The starting design is a 67-residue minibinder, built from strands, loops and a helix, modelled against a thioredoxin domain-containing protein from Thioalkalivibrio. All structures and outcomes here are computed, and none is measured.

Target sequence: MDKFMMIRNPILAAFGLAAAMLFAGPAQAELERVTDLQALKDNGERKPTVVMFTAENCPYCELAKEAHLGPMSRDEAHSDVNILMVEMNGEEVRDFDGDTMRGSELGNRYGARVTPTLVAFDAEGNPVGRPLVGIPNEELYRSQVRMRINAAREGS

Starting design: DFDFDNFKFHAGGFEEDMDPESAARMYAKLNGFEEYDDDEDGKLIIKMDDGSKLILNKKTNSFKFKQ

This is the structural model for those sequences.
């Protein structure tokens, strides 16, 4: 099981994960897209959730994904938080309460009228704190994102 | 604490060449942060959700961030 299995399967999987990150570059540092928020609440392992509302042709959304939220979502320090994105002009999204709507309508519900806008939810799916709109400065953005993550944790 | 010389606000297709005061006020309005004008010192202070402040010196067009 140990060394034999690790050489055949886990090496490719483990090396594949590391190699994918090394070979993928910044454009492959994608943030996970969500279309069903209710499933996060109902799976029995509830976690706080942070959602970035994004759209096509949004260079600052790409900056937020590639330089900040993507790396943060893969950091073990944030393994207790879902860090996800909703495409405003994409598929319909089921909200925490079961209502299904377009991503842009979901954004309006939570105050995300421009992109990028980040909204935090506690483990029960209740919005916490104010939306974070735009990117003022990369250092300040990361600081403000961390505060939203912490607010989401506190509410749980 | 940080000193920022190049605060630029990026959201929803806004122009990056917005003057510093206009950029700071738009940032505050869109994020629901409070704006305080300190006319005595020529400063604009934006108080964020955690109590931290973004301070524009209107005479030098420079920013400070204070936690």
């Amino acid at each position: 099981m140990d060394k034999f299995m690790m050489i055949r399967n886990p090496i490719l999987a483990a090396f594949g994960l590391a190699a994918a990150m090394l070979f993928a570059g910044p454009a492959q540092a994608e943030l996970e897209r969500v279309t069903d928020l209710q499933a996060l609440k109902d799976n029995g392992e509830r976690k706080p959730t942070v959602v970035m509302f994004t759209a096509e042709n949004c260079p600052y959304c790409e900056l937020a994904k590639e330089a900040h939220l993507g790396p943060m979502s893969r950091d073990e320090a944030h393994s207790d938080v879902n860090i996800l994105m909703v495409e405003m002009n994409g598929e319909e999204v089921r909200d925490f309460d079961g209502d299904t709507m377009r991503g842009s309508e979901l954004g309006n519900r939570y105050g995300a009228r421009v992109t990028p806008t980040l909204v935090a939810f506690d483990a029960e799916g209740n919005p916490v704190g104010r939306p974070l709109v735009g990117i003022p400065n990369e250092e300040l953005y990361r600081s403000q994102v961390r505060m939203r993550i912490n607010a989401a944790r506190e509410g749980s | 604490d940080f000193d920022f010389d190049n605060f630029k606000f990026h959201a929803g297709g806004f122009e990056e060449d917005m003057d510093p005061e206009s950029a700071a006020r738009m940032y505050a309005k869109l994020n629901g942060f409070e704006e305080y004008d300190d006319d005595e010192d020529g400063k604009l202070i934006i108080k964020m959700d955690d109590g931290s402040k973004l301070i524009l010196n209107k005479k030098t067009n420079s920013f400070k961030f204070k936690q």

The binder's loop from F7 to G12 lies along the target's V133–P136 stretch. Binder K8, H10 and G12 form main-chain hydrogen bonds with target P136, I135 and T115, respectively, and H10 also engages target Y60. Binder F9, L30 and N31 gather around target V133, while M48 and F65 cover L140 on a target helix. Binder D49 forms a salt bridge with target R130.

## Variant 1: N6D, A11R, K66E

These swaps likely make a looser binder than the incumbent, for now the starting design, and are dropped. Binder N6 only grazes target N137, K66 has no lasting contact, and A11 sits lightly among target V114, T115, V133 and G134. The variant cannot be placed reliably. Arginine may be too large and charged for that confined spot, but its effect is not isolated.

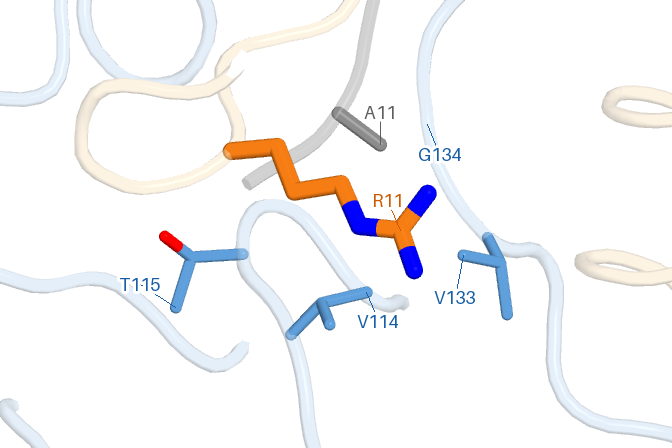
A11R, laid onto the earlier pose, near target V114, T115, V133 and G134, with the old side chain gray, the new one orange and target residues blue. Only one of the repeated predictions is pictured each time, with dashes for its possible hydrogen bonds; a bond that most other predictions lack is treated as absent in the text.

## Variant 2: H10M

H10M is a predicted regression from the incumbent and is not kept. Binder H10 rests against target Y60 and hydrogen-bonds to it. With methionine, the binding position becomes uncertain. The main chain could still pair with target I135, so the likelier cost is losing a flat, nitrogen-bearing group beside the tyrosine.

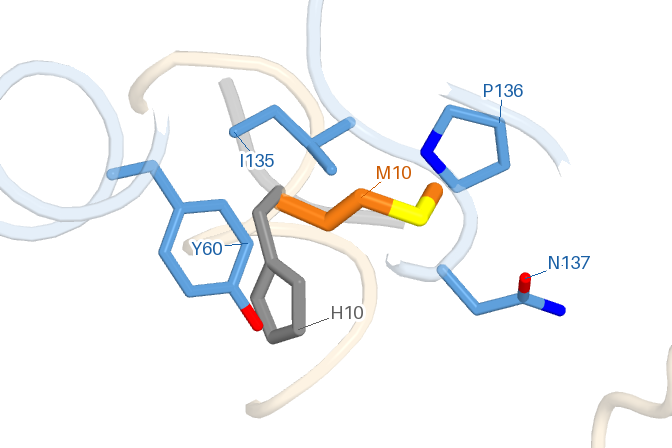
H10M with target Y60, I135, P136 and N137.

## Variant 3: F65M

With F65M included, the binder is expected to underperform the incumbent, so phenylalanine stays. Binder F65 reaches from a strand to target L140, and the variant finds no dependable arrangement. Methionine is also hydrophobic, which suggests that the breadth and rigidity of a ring matter here.

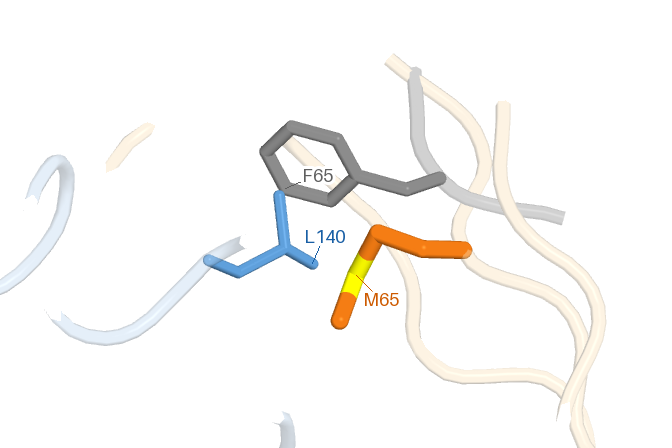
F65M with target L140.

## Variant 4: D49N

D49N likely loosens binding relative to the incumbent and is discarded. Binder D49, in a loop, pairs with target R130. Asparagine keeps nearly the same shape without the charge, and the complex is no longer well defined. The salt bridge is the natural explanation.

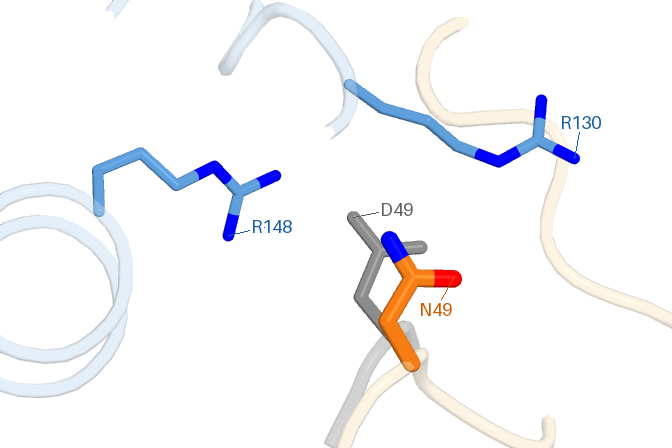
D49N, laid onto the earlier pose, with target R130 and R148.

## Variant 5: E16T

For E16T, the prediction is essentially no change, and the incumbent stands. Neither glutamate nor threonine at this binder loop position holds a consistent contact with the target, so there is little to gain or lose.

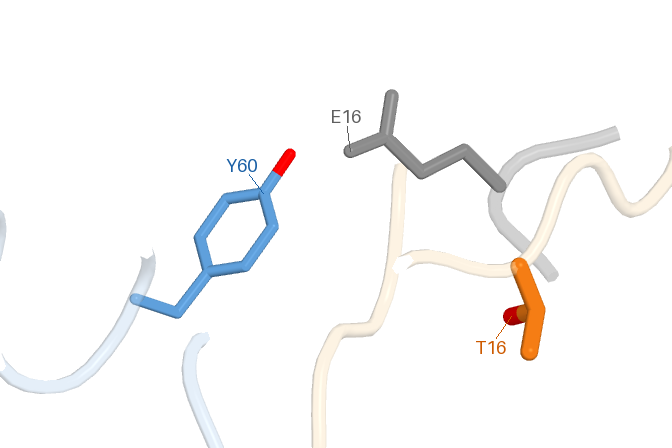
E16T with target Y60.

## Variant 6: K8E, F9K, L30F

Carrying these swaps, the binder should underperform the incumbent, and they are left behind. Binder K8 bonds to target P136 through its backbone, F9 covers V133 and G134, and L30 touches V133 from the helix. No trustworthy placement emerges. Lysine may suit this nonpolar patch poorly, though the larger F30 or the charge reversal at position 8 could also contribute.

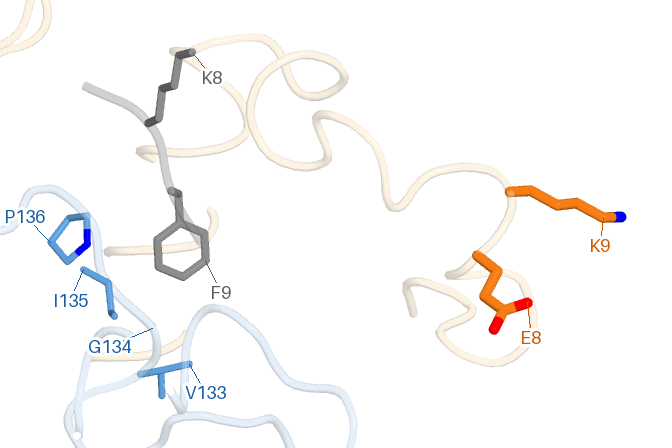
F9K and K8E, laid onto the earlier pose, with target V133, G134, I135 and P136.

## Variant 7: H10R, A11V, D41K

This combination likely makes a much tighter binder, and it becomes the incumbent. Binder R10 gives up histidine's hydrogen bond to target Y60, but lies across both Y60 and L63 and keeps the backbone pairing with I135. V11 settles against target V114 and G134, which alanine only brushed. Position 41 stays out of steady contact.

Elsewhere, binder N6 and K8 gain hydrogen bonds from their backbones to target N137, while D49 loses its close packing against R130. A better-seated loop could explain the gain, but this variant cannot divide the credit among its swaps.

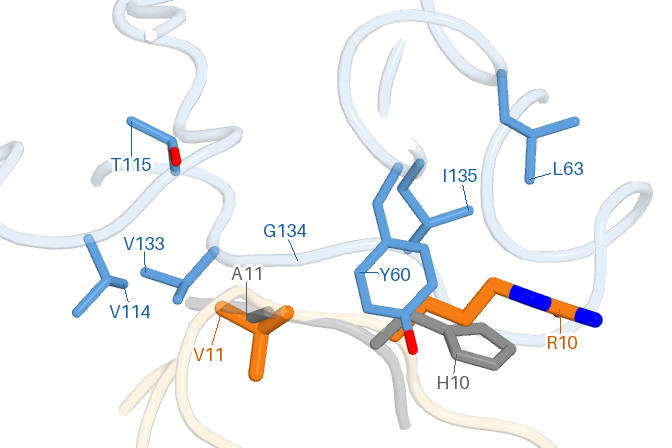
H10R and A11V with target Y60, L63, V114, T115, V133, G134 and I135.

## Variant 8: G12Q

G12Q is a predicted improvement and is carried into the new incumbent. Glycine offers only a backbone bond to target T115. Glutamine preserves that bond and adds a side chain against target C58, while binder R10 gains a hydrogen bond to the I135 backbone. The added contact, perhaps with a less flexible loop, plausibly accounts for the benefit.

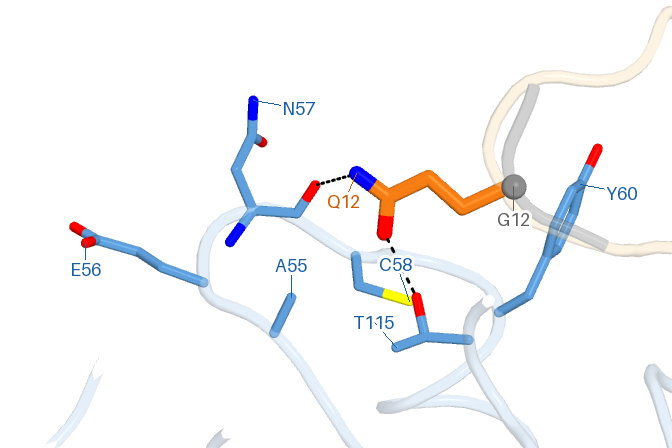
G12Q with target N57, C58, Y60 and T115.

## Variant 9: F2L, F9W, R10K

With these swaps, the binder is expected to fall far behind the incumbent, and none is retained. Binder L2 keeps target E139 but loses L140. W9 trades packing against target V133 for a hydrogen bond to its backbone, and touches G134 and P136. K10 retains Y60 and the main-chain pairing with I135, but loses arginine's packing against L63 and I135 and its additional bonds to the I135 and P136 backbone.

Binder F7 and Y27 also lose target L140, and N31 its bond to R130. The interface thins in several places, so no single swap can be blamed.

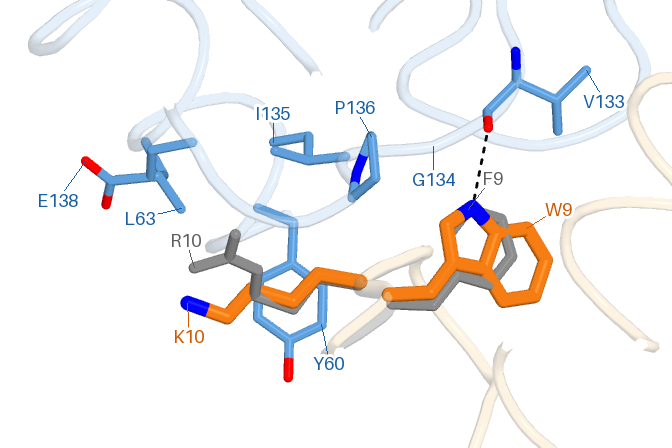
R10K and F9W with target Y60, L63, V133, G134, I135 and P136.

## Variant 10: F7N, E16Y, S52A

These swaps likely make a far looser binder and are rejected. In the incumbent, binder F7 spans target P136 and L140, E16 now hydrogen-bonds to Y60, and S52 only skims Q144. The variant's position is unresolved. Replacing the F7 ring with a small amide is a plausible cause, although the glutamate bond is removed too.

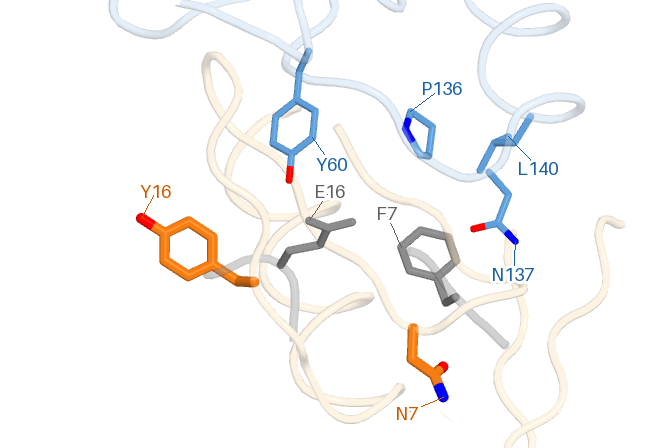
F7N and E16Y, laid onto the earlier pose, with target Y60, P136, N137 and L140.

## Variant 11: F65Y

F65Y is predicted to leave binding about where it is, and the incumbent remains. Tyrosine keeps the contact with target L140, and adds packing and a hydrogen bond to S143. Alongside F65M, this suggests that the ring is what counts. The new bond may merely replace one to water.

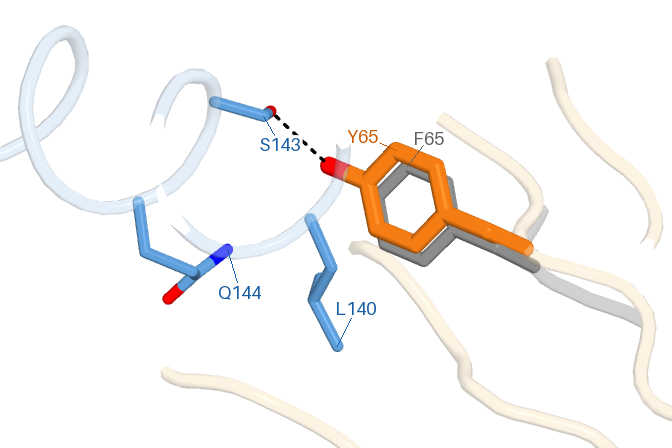
F65Y with target L140, S143 and Q144.

## Variant 12: N6D

With N6D alone, the binder should track the incumbent closely, and the swap is not adopted. Binder position 6 bonds to target N137 through its backbone, which aspartate does equally well. This shifts suspicion in variant 1 toward the other swaps, though the background has since changed.

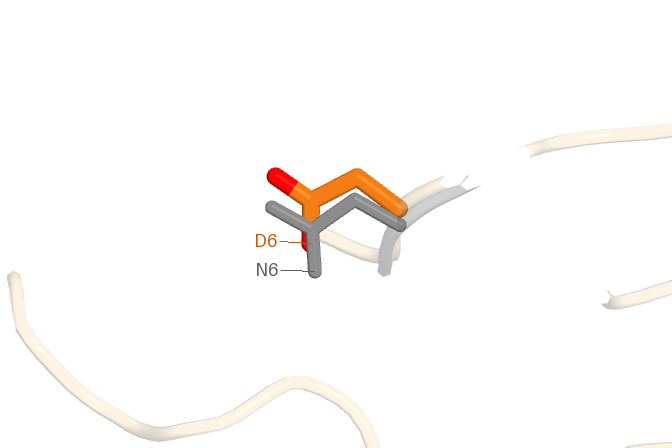
N6D, with no target residue close enough to be drawn.

## Variant 13: Y27F

Y27F likely makes the binder neither tighter nor looser, so tyrosine stays. Either ring projects from the binder's helix onto target P136 and L140. The hydroxyl appears dispensable for this hydrophobic contact.

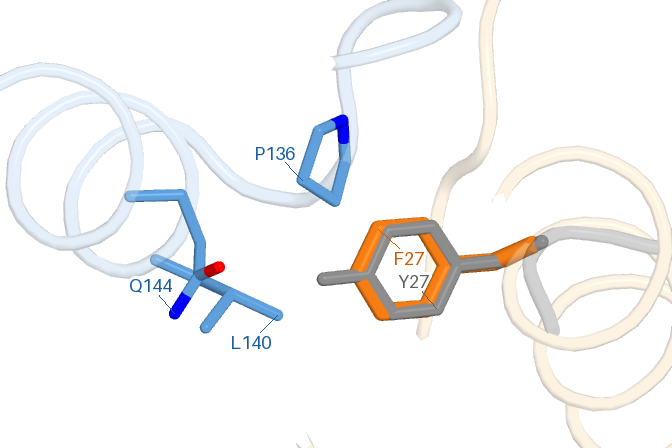
Y27F with target P136, L140 and Q144.

## Variant 14: R10Y, F33L, L54N

The prediction for this set is a large regression, and it is dropped. Binder R10 is anchored among target Y60, L63, I135 and P136, whereas F33 lightly touches R130, Q144 and R148, and L54 grazes L140. No reliable complex results. Tyrosine probably cannot reproduce arginine's reach and hydrogen bonding, but a polar residue at strand position 54 might also disturb the binder's fold.

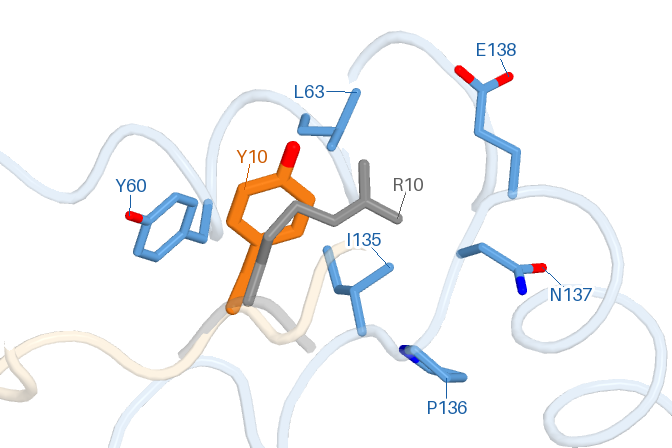
R10Y with target Y60, L63, I135, P136, N137 and E138.

## Variant 15: F4H, F7E, M48V

A binder bearing these swaps is expected to underperform badly, so the incumbent holds. Binder F4 leans on target N137, F7 on P136 and L140, and M48 on L140. The variant has no settled placement. Each swap reduces nonpolar surface, and glutamate brings charge to a hydrophobic patch, so the damage may be shared.

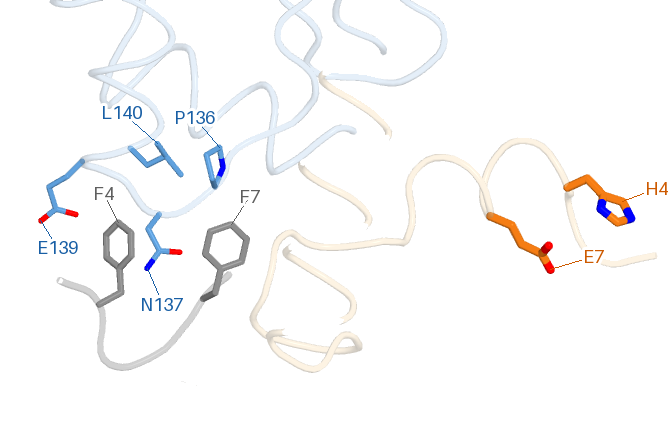
F7E and F4H, laid onto the earlier pose, with target P136, N137, E139 and L140.

## Variant 16: V11A

V11A likely binds about as tightly as the incumbent, which keeps its valine. Alanine has only glancing contact with target V114 and G134, but binder F14 now meets V114 and may compensate. Valine thus seems unnecessary here, pointing indirectly to H10R as the main contributor in variant 7.

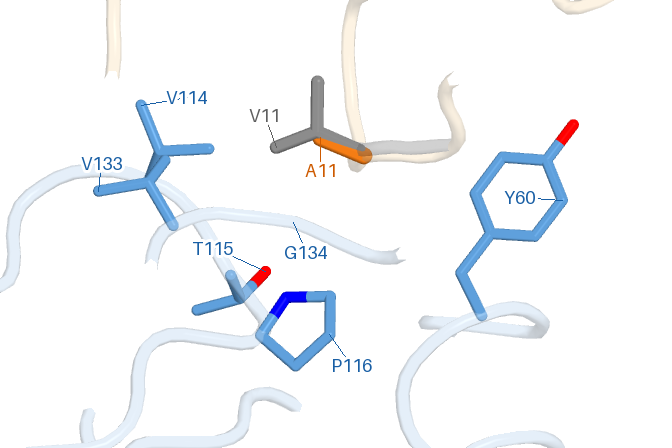
V11A with target Y60, V114, T115, P116, V133 and G134.

## Variant 17: G32I

G32I registers no real change in predicted binding and is not carried forward. Isoleucine keeps this binder loop's backbone bond to target R130 and adds side-chain contact there. Binder D49 gains a salt bridge to target R148, while N31 loses its bond to R130. These changes may roughly cancel.

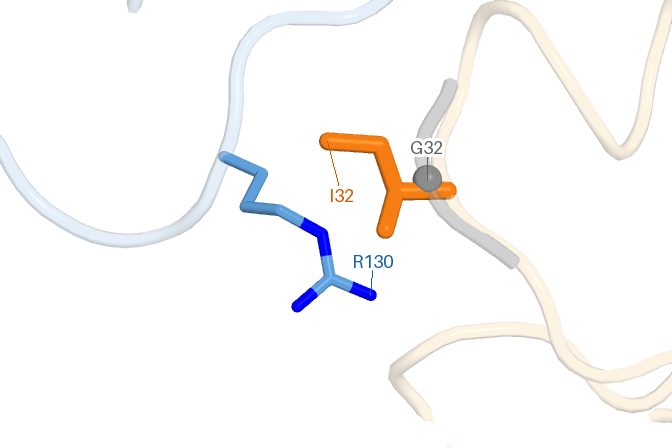
G32I with target R130.

## Variant 18: F7V, Q12Y, F33K

With these swaps present, the binder should fall well short of the incumbent, and they are discarded. Binder F7 covers target P136 and L140, Q12 meets C58 and T115, and F33 sits loosely near R130 and R148. The variant cannot be positioned with confidence. Valine may be too short, tyrosine too bulky, or lysine repelled by the arginines, and the result does not distinguish these possibilities.

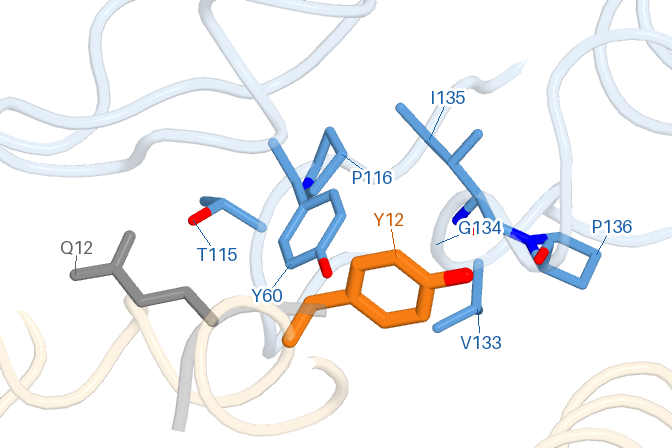
Q12Y with target Y60, T115, P116, V133, G134, I135 and P136.

## Variant 19: F9Q, Q12N, F33W

These swaps likely make a much looser binder, leaving the incumbent in place. Binder Q9 loses the ring's contacts with target V133 and G134 and merely brushes Y60. N12 keeps C58 and the backbone pairing with T115, adding a side-chain bond to T115, while W33 reaches P136.

The whole binder shifts. Its Y27 gains target V133 and F65 gains P136 and N137, but F2 loses E139, and F4 and N6 lose N137. Removing F9 or enlarging position 33 could each drive this movement.

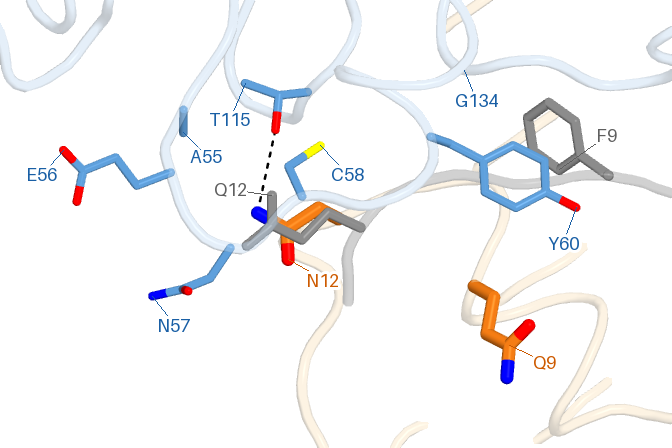
Q12N and F9Q with target N57, C58, Y60, T115 and G134.

## The resulting design

The best design is variant 8, carrying H10R, A11V, G12Q and D41K. It is predicted to bind far better than the start, with a confidently modelled interface.

Final sequence: DFDFDNFKFRVQGFEEDMDPESAARMYAKLNGFEEYDDDEKGKLIIKMDDGSKLILNKKTNSFKFKQ

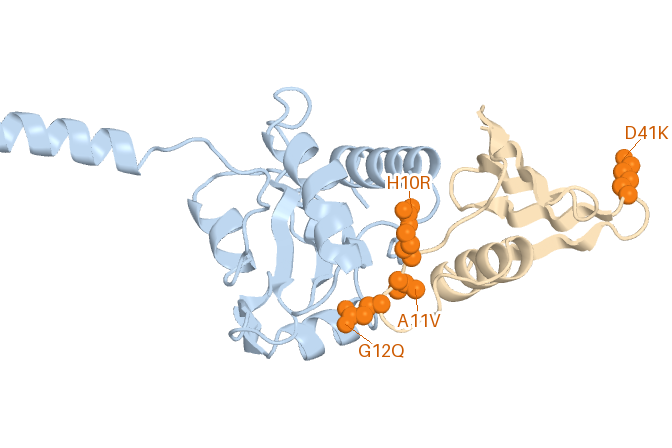
The whole final complex, with the target pale blue, the binder pale orange and side chains that differ from the start as orange spheres.

## What this target wants

The predictions favor a binder loop whose backbone pairs with target T115, I135 and N137. Within it, they favor arginine at position 10, lying across target Y60 and L63 and bonding to the I135–P136 backbone, and glutamine over glycine at 12, beside C58. Position 11 accepts either alanine or valine.

They also favor hydrophobic cover for target V133, P136 and L140, supplied mainly by binder F7, F9, Y27, L30, M48 and F65. Either phenylalanine or tyrosine serves at 27 and 65. Binder position 49 prefers a negative charge opposite target R130.

The clearest things to avoid are methionine at binder position 10 or 65 and neutralizing D49, each predicted to weaken binding on its own. Replacing F7, F9 or R10 also looks risky, although that evidence comes only from combined swaps. Extra contacts at positions 32 and 65 bring no predicted gain.